Reading an antibody interface on a YraN family protein

We start with an antibody Fv, a heavy and a light variable domain, seated against a YraN family protein from Alphaproteobacteria. Every structure and binding effect here is predicted by computation, and none is a laboratory measurement.

The target: MSERRRQAERAGRKGETLAALYLRLKGYKILESRYRSYYGEIDLIAQKGRAIIFIEVKHRRNLTDGLESVTDFQTDRIMDAAEVYMNTLFDRRPDALNFETRFDIIITGAKLRPVHFKDAWRG

The starting design: VH: DVHLQESGPGLVKPSQSLSLTCYVTGYSSTSPFVWTWIRQFPGNKLEWMGYILNSGNAYYNPSLKNRISITRDTSKNQFFLKLNSVTAEDTASYYCAAGRALNPTSLQYWGQGTTLTVSS VL: QIVLTQSPAIMSASPGEKVTLTCSASSTLSTNFLYWYQQKPGSSPKLWIYSTSKLASGVPARFSGSGSGTSYSLTISSLEAEDGASYFCHQSGEYPYTFGGGTKLEIK

Modelled complex:
Amino acid sequence: MSERRRQAERAGRKGETLAALYLRLKGYKILESRYRSYYGEIDLIAQKGRAIIFIEVKHRRNLTDGLESVTDFQTDRIMDAAEVYMNTLFDRRPDALNFETRFDIIITGAKLRPVHFKDAWRG
Amino acid sequence: DVHLQESGPGLVKPSQSLSLTCYVTGYSSTSPFVWTWIRQFPGNKLEWMGYILNSGNAYYNPSLKNRISITRDTSKNQFFLKLNSVTAEDTASYYCAAGRALNPTSLQYWGQGTTLTVSS
Amino acid sequence: QIVLTQSPAIMSASPGEKVTLTCSASSTLSTNFLYWYQQKPGSSPKLWIYSTSKLASGVPARFSGSGSGTSYSLTISSLEAEDGASYFCHQSGEYPYTFGGGTKLEIK
């Protein structure tokens, strides 16, 4: 593994940890970190009230670069993984059938605080 | 993509039970989660009859609760409607429909429907 | 149970006209759980608008949805001949789930 790849992986992990802390301070409950399915990976899954939020975290020095790095292909994979997660959630928590779902982007590294784009695409 | 197809008898006598099967074929990237029966009366009124979850838990319109049963065979990708003690008022087109887990009550997939007539 | 009322039952309009269909609920709904279905004769309903204002896949941009509380609408900005159909509102915010009676949109 190249040193550049190792540095990027460490930066991504730090960004996700910061995003999770930021979300907790905003009243979110973190349900999963780095959720993996056959269809893809979701960086963070959180709950606030009666909503389940699927979060993509990008570590970028520029907000525009962060937003543009989230492609339609990636969002489709995240939505498929979220579908799997919700199916398993309903087995444990049947009341979640009446919860909303939402897809957010958090960009770290562009500002002093994480920048949170709520409802960034629909599932 | 997911495809739904209803199958049933077409004609049922009053006081008997109707039984319908919804055959599920095709693939999405995830399975639909909420398996629903909807009927449409002469005059075009739509009625939500009930649904069954992948867990096997079923939920029914209270107007039908004592007469309706929805079940699922997970091994065959099929789910079923049974409606007991039918009358002429049960004459309708019957649809199976499904929602994905992200929008489980938003019915994205529908069968073609099958007409059931209750006549003596 | 929440009653959804759609009036009129039949509406006629010409291509190019702006058309607004209404759906009135007997009590307040969450905008996330109000839907519209399009049904053409001989076909099953198709999901058209979800969460009050979001277009289902493949729905032309001339369609829009709006509303809150007890008052909801579907608007076609410039009617096309292919838009002739029955339109049903539907709610899943409160058990049991219900449909409106529908509005049949006829093209002149």

Numbering runs sequentially along each chain. Heavy CDR3 lies along a target helix, with heavy R100 pairing with target D80 and E83, and heavy L102 reaching between that helix and the neighbouring strands. Heavy Y51, L53 and P104 gather around target L97. The light chain meets target N98, E100 and R122. This design is our current lead.

1. We begin in the heavy chain, with F to R at position 33 and P to E at position 104. F33 grazes target N87, while P104 rests against target F90 and L97. Our model estimates that the pair sharply diminishes binding. The mutant cannot be placed reliably, so its contacts are unknown, but a charge beside two hydrophobic side chains is a plausible liability.

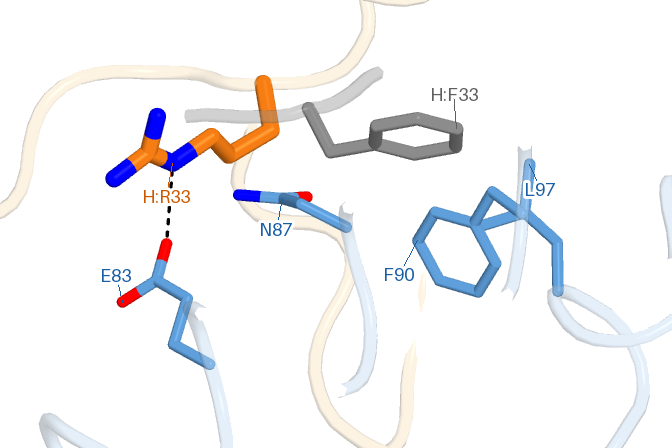
Heavy F to R at position 33 near target E83, N87, F90 and L97, with old side chains gray, new ones orange and target residues blue. Only one of the repeated predictions is pictured each time, with dashes for its possible hydrogen bonds; the text follows the consensus of the predictions, so the two can differ.

2. Take heavy N to A at position 54 and A to V at position 101. N54 skims target N87; A101 touches target M86, N87 and F90, and its backbone hydrogen-bonds to target E83. Benchmarked against the current lead, this mutant ranks far lower for predicted binding. Its pose is uncertain. Branched valine may crowd the helix, though the two substitutions are not separated.

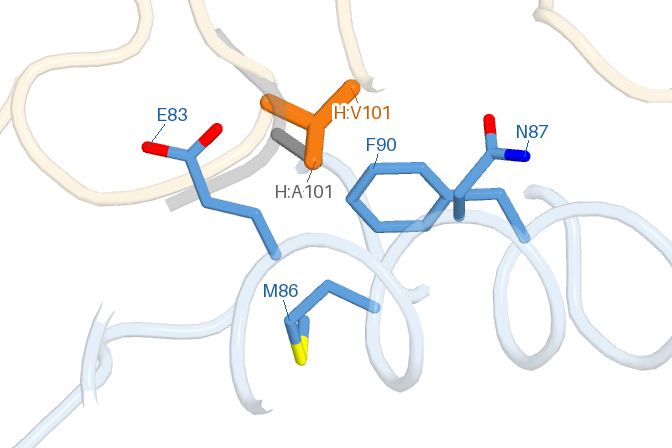
Heavy A to V at position 101, with target E83, M86, N87 and F90.

3. Now we combine heavy F to Q at position 33 with light Y to H at position 97, in CDR3. The old rings only brush target N87 and N98, respectively. Judged against the current lead, the pair confers much weaker predicted binding, with no dependable pose. Such faint contacts hardly explain that; perhaps the rings support the antibody's own loops.

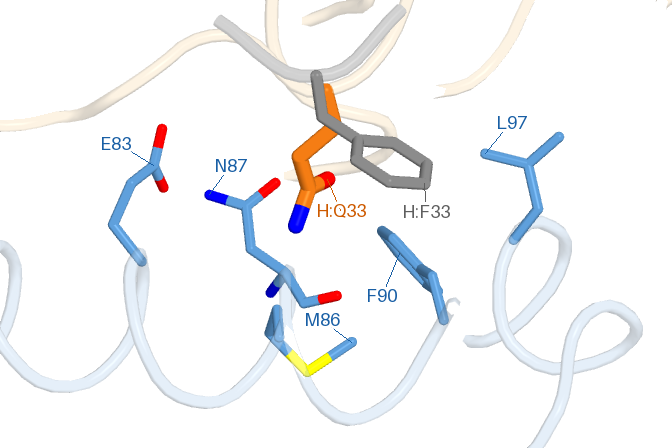
Heavy F to Q at position 33, overlaid on the lead's pose near target N87, F90 and L97.

4. This mutant has heavy T to D at position 105, light N to S at position 32 and light G to D at position 93. Only N32 has a steady contact, hydrogen-bonding to target E100. The affinity prediction is a steep decline from the current lead. No clear pose emerges, though added negative charge may suit this acidic region poorly.

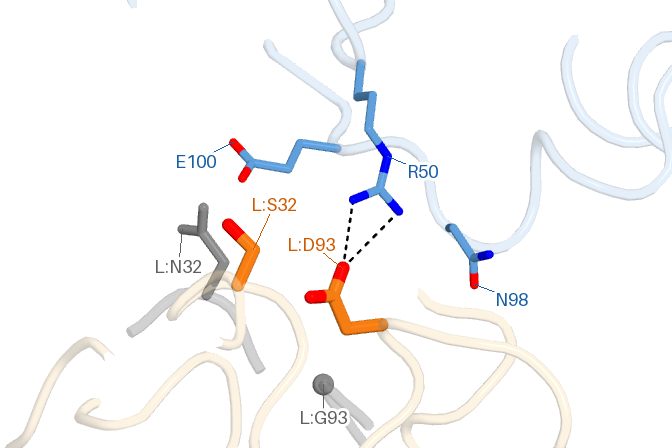
Light N to S at position 32 and G to D at position 93, with target R50, N98 and E100.

5. We revisit heavy N to A at position 54 and A to V at position 101, adding light N to S at position 32. The originals meet target N87, the helix around target E83, and target E100, respectively. For predicted binding, the combination is harmful. The drop is milder than with the heavy pair alone, but without a trustworthy pose the contacts cannot say why.

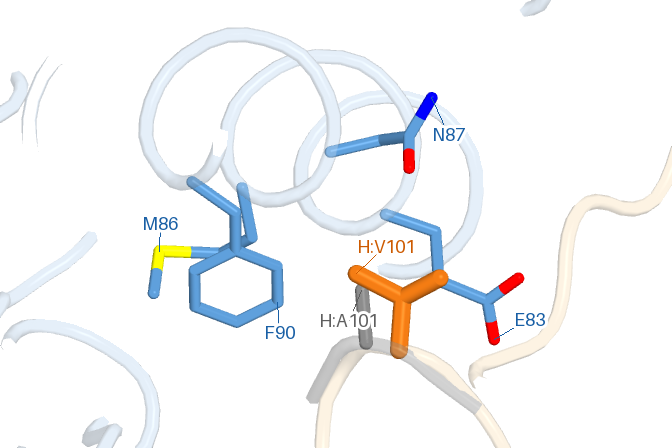
Heavy A to V at position 101, beside target E83, M86, N87 and F90.

6. In heavy CDR3, consider L to D at position 102 and P to T at position 104. L102 nestles among target F54, A82, E83, T101 and F103, and P104 covers target F90 and L97. Per the model, the pair probably lowers affinity greatly. The pose is unresolved, but burying a carboxylate in a largely hydrophobic pocket beside target E83 would likely be costly.

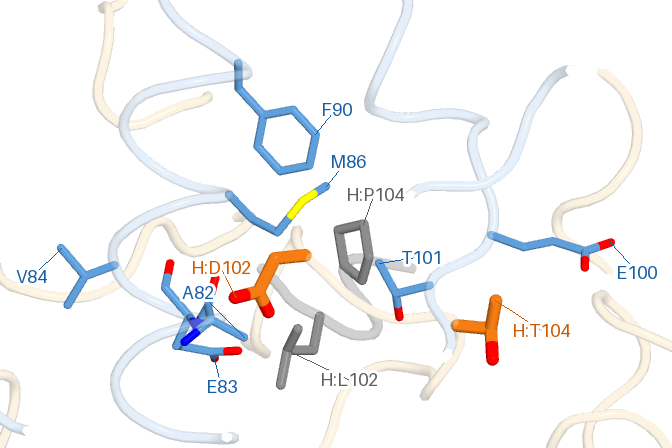
Heavy L to D at position 102 and P to T at position 104, overlaid on the lead's pose near target A82, E83, F90 and T101.

7. Next come heavy S to T at position 29 and N to D at position 103. S29 has no lasting contact, and N103 just reaches target G123. Our model estimates that these substitutions diminish binding. It offers no firm pose, and the old contacts leave the result unexplained.

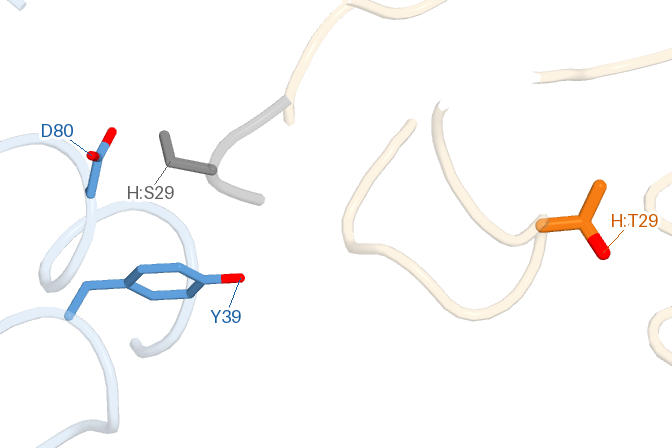
Heavy S to T at position 29, overlaid on the lead's pose near target Y39 and D80.

8. Here the heavy chain takes S to R at position 29, S to Q at position 31 and R to Y at position 100. Neither serine holds a contact, while R100 forms salt bridges with target D80 and E83. Against the current lead, the mutant ranks far lower for predicted binding. Its placement is doubtful; tyrosine cannot supply the positive charge, which may be the cost.

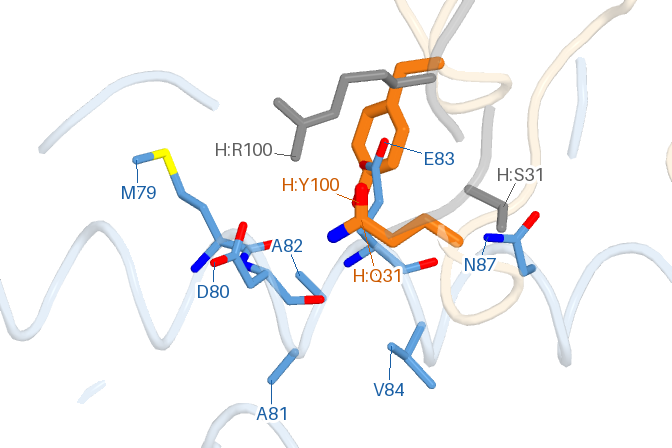
Heavy R to Y at position 100 and S to Q at position 31, overlaid on the lead's pose near target D80, E83 and V84.

9. We try heavy L to E at position 102, heavy P to Y at position 104 and light N to Y at position 32. The originals engage the pocket by target F103, the target F90 and L97 patch, and target E100. Judged against the current lead, the trio confers diminished predicted binding. No pose is secure. Again an acid replaces the pocket leucine, and the bulky tyrosines may also fit poorly.

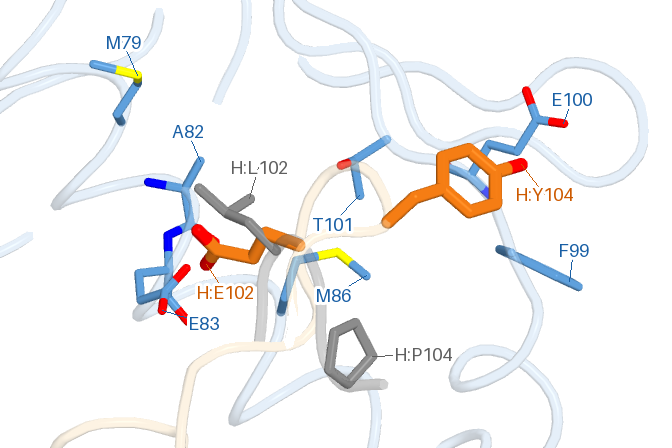
Heavy L to E at position 102 and P to Y at position 104, overlaid on the lead's pose near target A82, E83, M86 and T101.

10. Consider heavy S to D at position 31 and R to I at position 100. S31 makes no regular contact; R100 pairs with target D80 and E83. The computed affinity falls far below the current lead's, and the pose is unsettled. Removing a positive charge while adding a negative one probably works against this acidic helix.

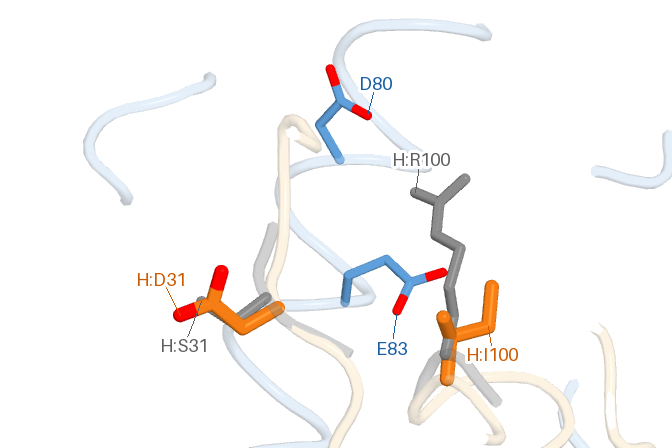
Heavy R to I at position 100 and S to D at position 31, with target D80 and E83.

11. In light CDR3, we have S to G at position 92 and G to N at position 93. Neither original touches the target consistently. For predicted binding, the pair is strongly beneficial, and this mutant becomes the current lead. The G92 backbone hydrogen-bonds to target N98, which N93 brushes. Elsewhere, heavy N57 gains a hydrogen bond to target D91, light S30 gains one to target E100, and heavy A101 settles against target E83, while heavy L53 leaves target L97. Shifting the flexible glycine may reshape the loop and reseat the whole antibody.

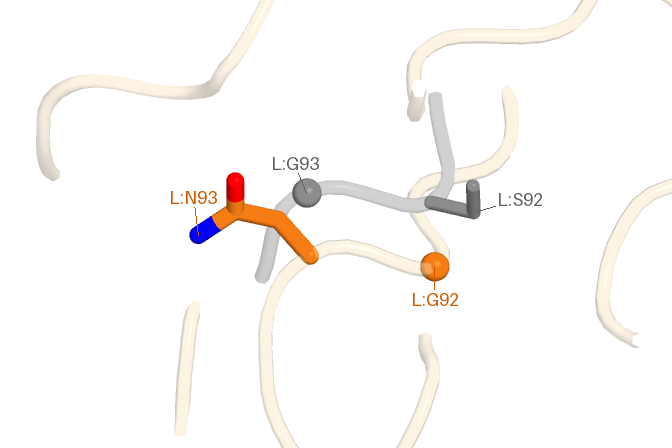
Light S to G at position 92 and G to N at position 93, with no target residue close enough to draw.

12. On that background come heavy A to V at position 101, light N to S at position 32 and light Y to W at position 97. A101 meets target E83 and N87, N32 bonds to target E100, and Y97 lies against target L97 and N98, hydrogen-bonding to the latter. Per the model, the trio probably lowers affinity substantially. S32 keeps its bond. V101 adds contact with target M86 and F90 but loses the backbone bond to target E83, and W97 touches only target L97. Heavy L102 also leaves target M79, and light G92 loses its bond. Valine may be nudging the loop off the helix.

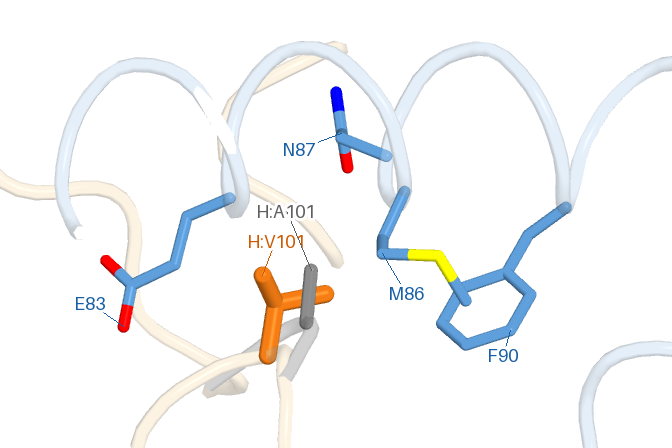
Heavy A to V at position 101, against target E83, M86, N87 and F90.

13. Now take heavy P to R at position 32, with light Y to F at position 95 and Y to W at position 97. P32 rests on target E83, V84 and N87, Y95 grazes target N98, and Y97 engages target L97 and N98. Our model estimates that this boosts binding, so all three carry forward in the current lead. R32 keeps proline's contacts and adds a backbone hydrogen bond to target E83. F95 lies against target L97 and N98, while W97 touches the first and hydrogen-bonds to the second. Heavy T30 and V34 pick up target Y39 and L97, respectively, though heavy A101 and light G92 lose their backbone bonds. Better coverage of target L97 and positive charge near the acidic helix may both help. Tryptophan alone evidently does not doom a mutant.

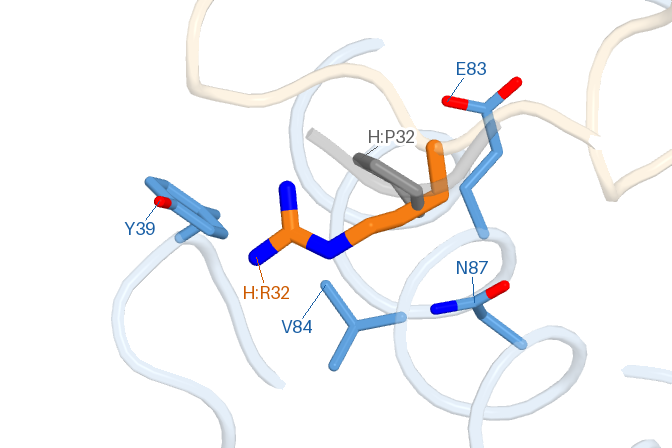
Heavy P to R at position 32, with target Y39, E83, V84 and N87.

14. This mutant pairs heavy S to K at position 55, in CDR2, with light N to Y at position 93. S55 hydrogen-bonds to target D91, and the N93 backbone to target R50. Benchmarked against the current lead, it ranks far lower for predicted binding. The pose is unreliable. Lysine could complement the aspartate, but both replacements may be too large.

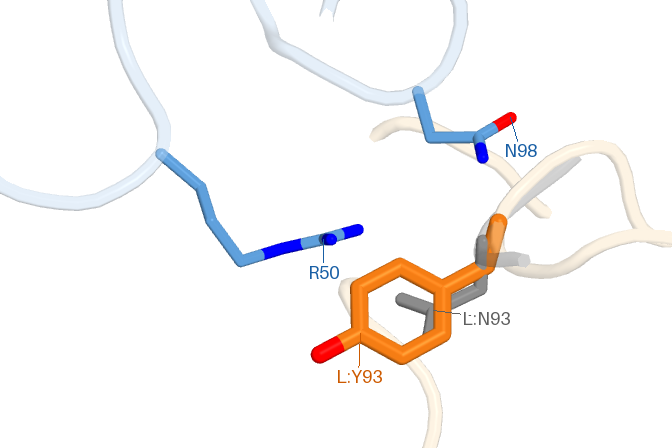
Light N to Y at position 93, overlaid on the lead's pose near target R50 and N98.

15. We turn to heavy F to R at position 33, heavy R to T at position 100 and light F to K at position 95. F33 skims target N87, R100 pairs with target E83, and F95 covers target L97 and N98. Judged against the current lead, these confer greatly diminished predicted binding. No convincing pose appears; giving up a salt bridge and two aromatic rings could explain the drop.

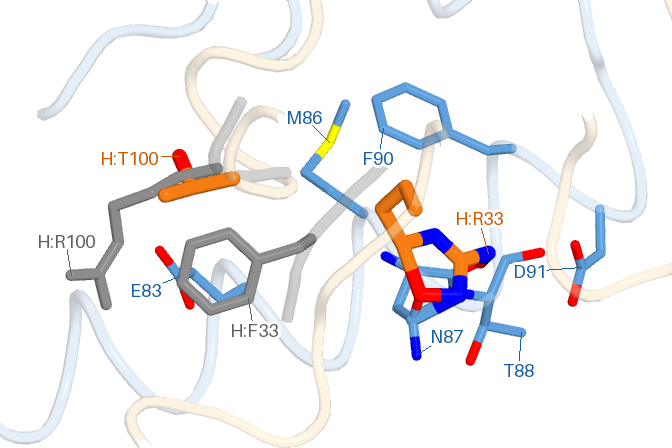
Heavy F to R at position 33 and R to T at position 100, with target E83, N87, F90 and D91.

16. Consider heavy P to L at position 104 and light F to H at position 95. Both originals touch target L97, with P104 also on target F90 and F95 on target N98. The affinity prediction drops steeply from the current lead, and the pose is indeterminate. Leucine is hydrophobic too, so proline's shape may matter, or histidine may be too polar.

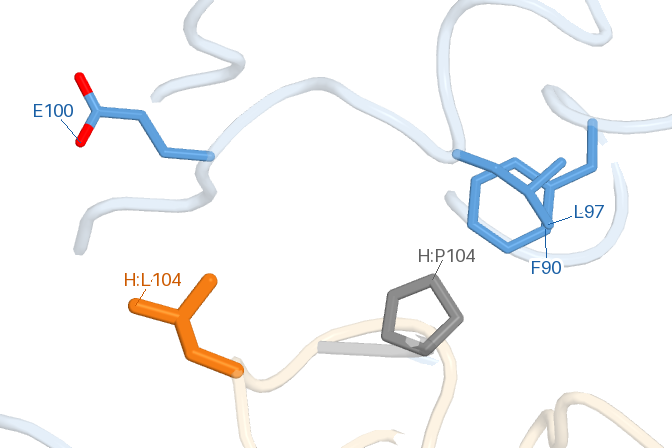
Heavy P to L at position 104, overlaid on the lead's pose near target F90, L97 and E100.

17. In the light chain, we make G to S at position 92 and N to D at position 93. G92 brushes target N98, and the N93 backbone bonds to target R50. For predicted binding, the pair is very harmful, leaving no credible pose. Aspartate might seem to suit an arginine, but the existing bond uses the backbone, and restoring serine may undo the loop's shape.

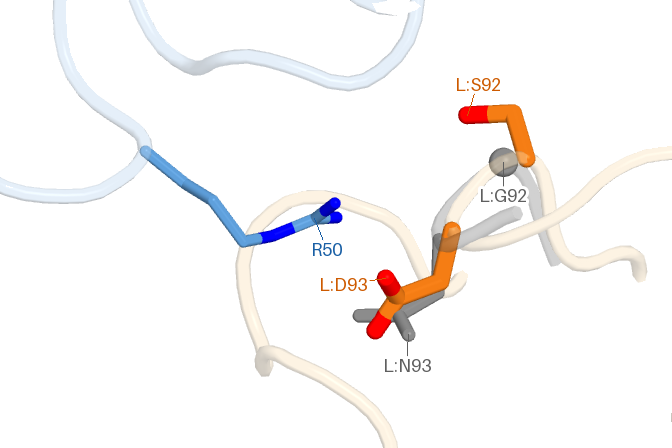
Light N to D at position 93 and G to S at position 92, overlaid on the lead's pose near target R50.

The best design overall is mutant 13, with a confidently modelled interface and predicted binding far above the start. It carries heavy R32 and light G92, N93, F95 and W97.

Its sequence: VH: DVHLQESGPGLVKPSQSLSLTCYVTGYSSTSRFVWTWIRQFPGNKLEWMGYILNSGNAYYNPSLKNRISITRDTSKNQFFLKLNSVTAEDTASYYCAAGRALNPTSLQYWGQGTTLTVSS VL: QIVLTQSPAIMSASPGEKVTLTCSASSTLSTNFLYWYQQKPGSSPKLWIYSTSKLASGVPARFSGSGSGTSYSLTISSLEAEDGASYFCHQGNEFPWTFGGGTKLEIK

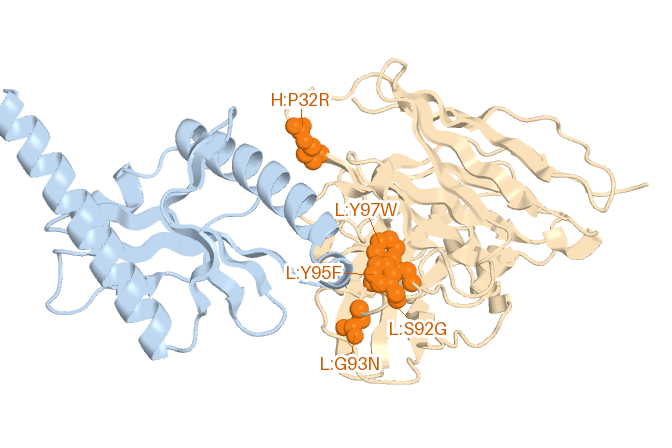
The final complex, with the target pale blue, the binder pale orange and side chains that differ from the start as orange spheres.

So what does this target want? The predictions favor positive charge at its acidic helix, with heavy R100 pairing with target E83 and heavy R32 alongside. They favor a hydrophobic side chain, heavy L102, in the pocket by target A82, T101 and F103, next to a small heavy A101. Target F90 and L97 call for nonpolar cover, with heavy V34 and P104 on both, and heavy Y51 and light F95 and W97 on L97. Around the rim, compact polar residues serve: heavy S55 and N57 for target D91, and light N32 for target E100. Light G92 and N93 are best kept together.

The predictions disfavor acids at heavy 102, branching at heavy 101, and replacing heavy F33, R100 or P104. Because the substitutions always come in groups, each of these preferences remains an inference.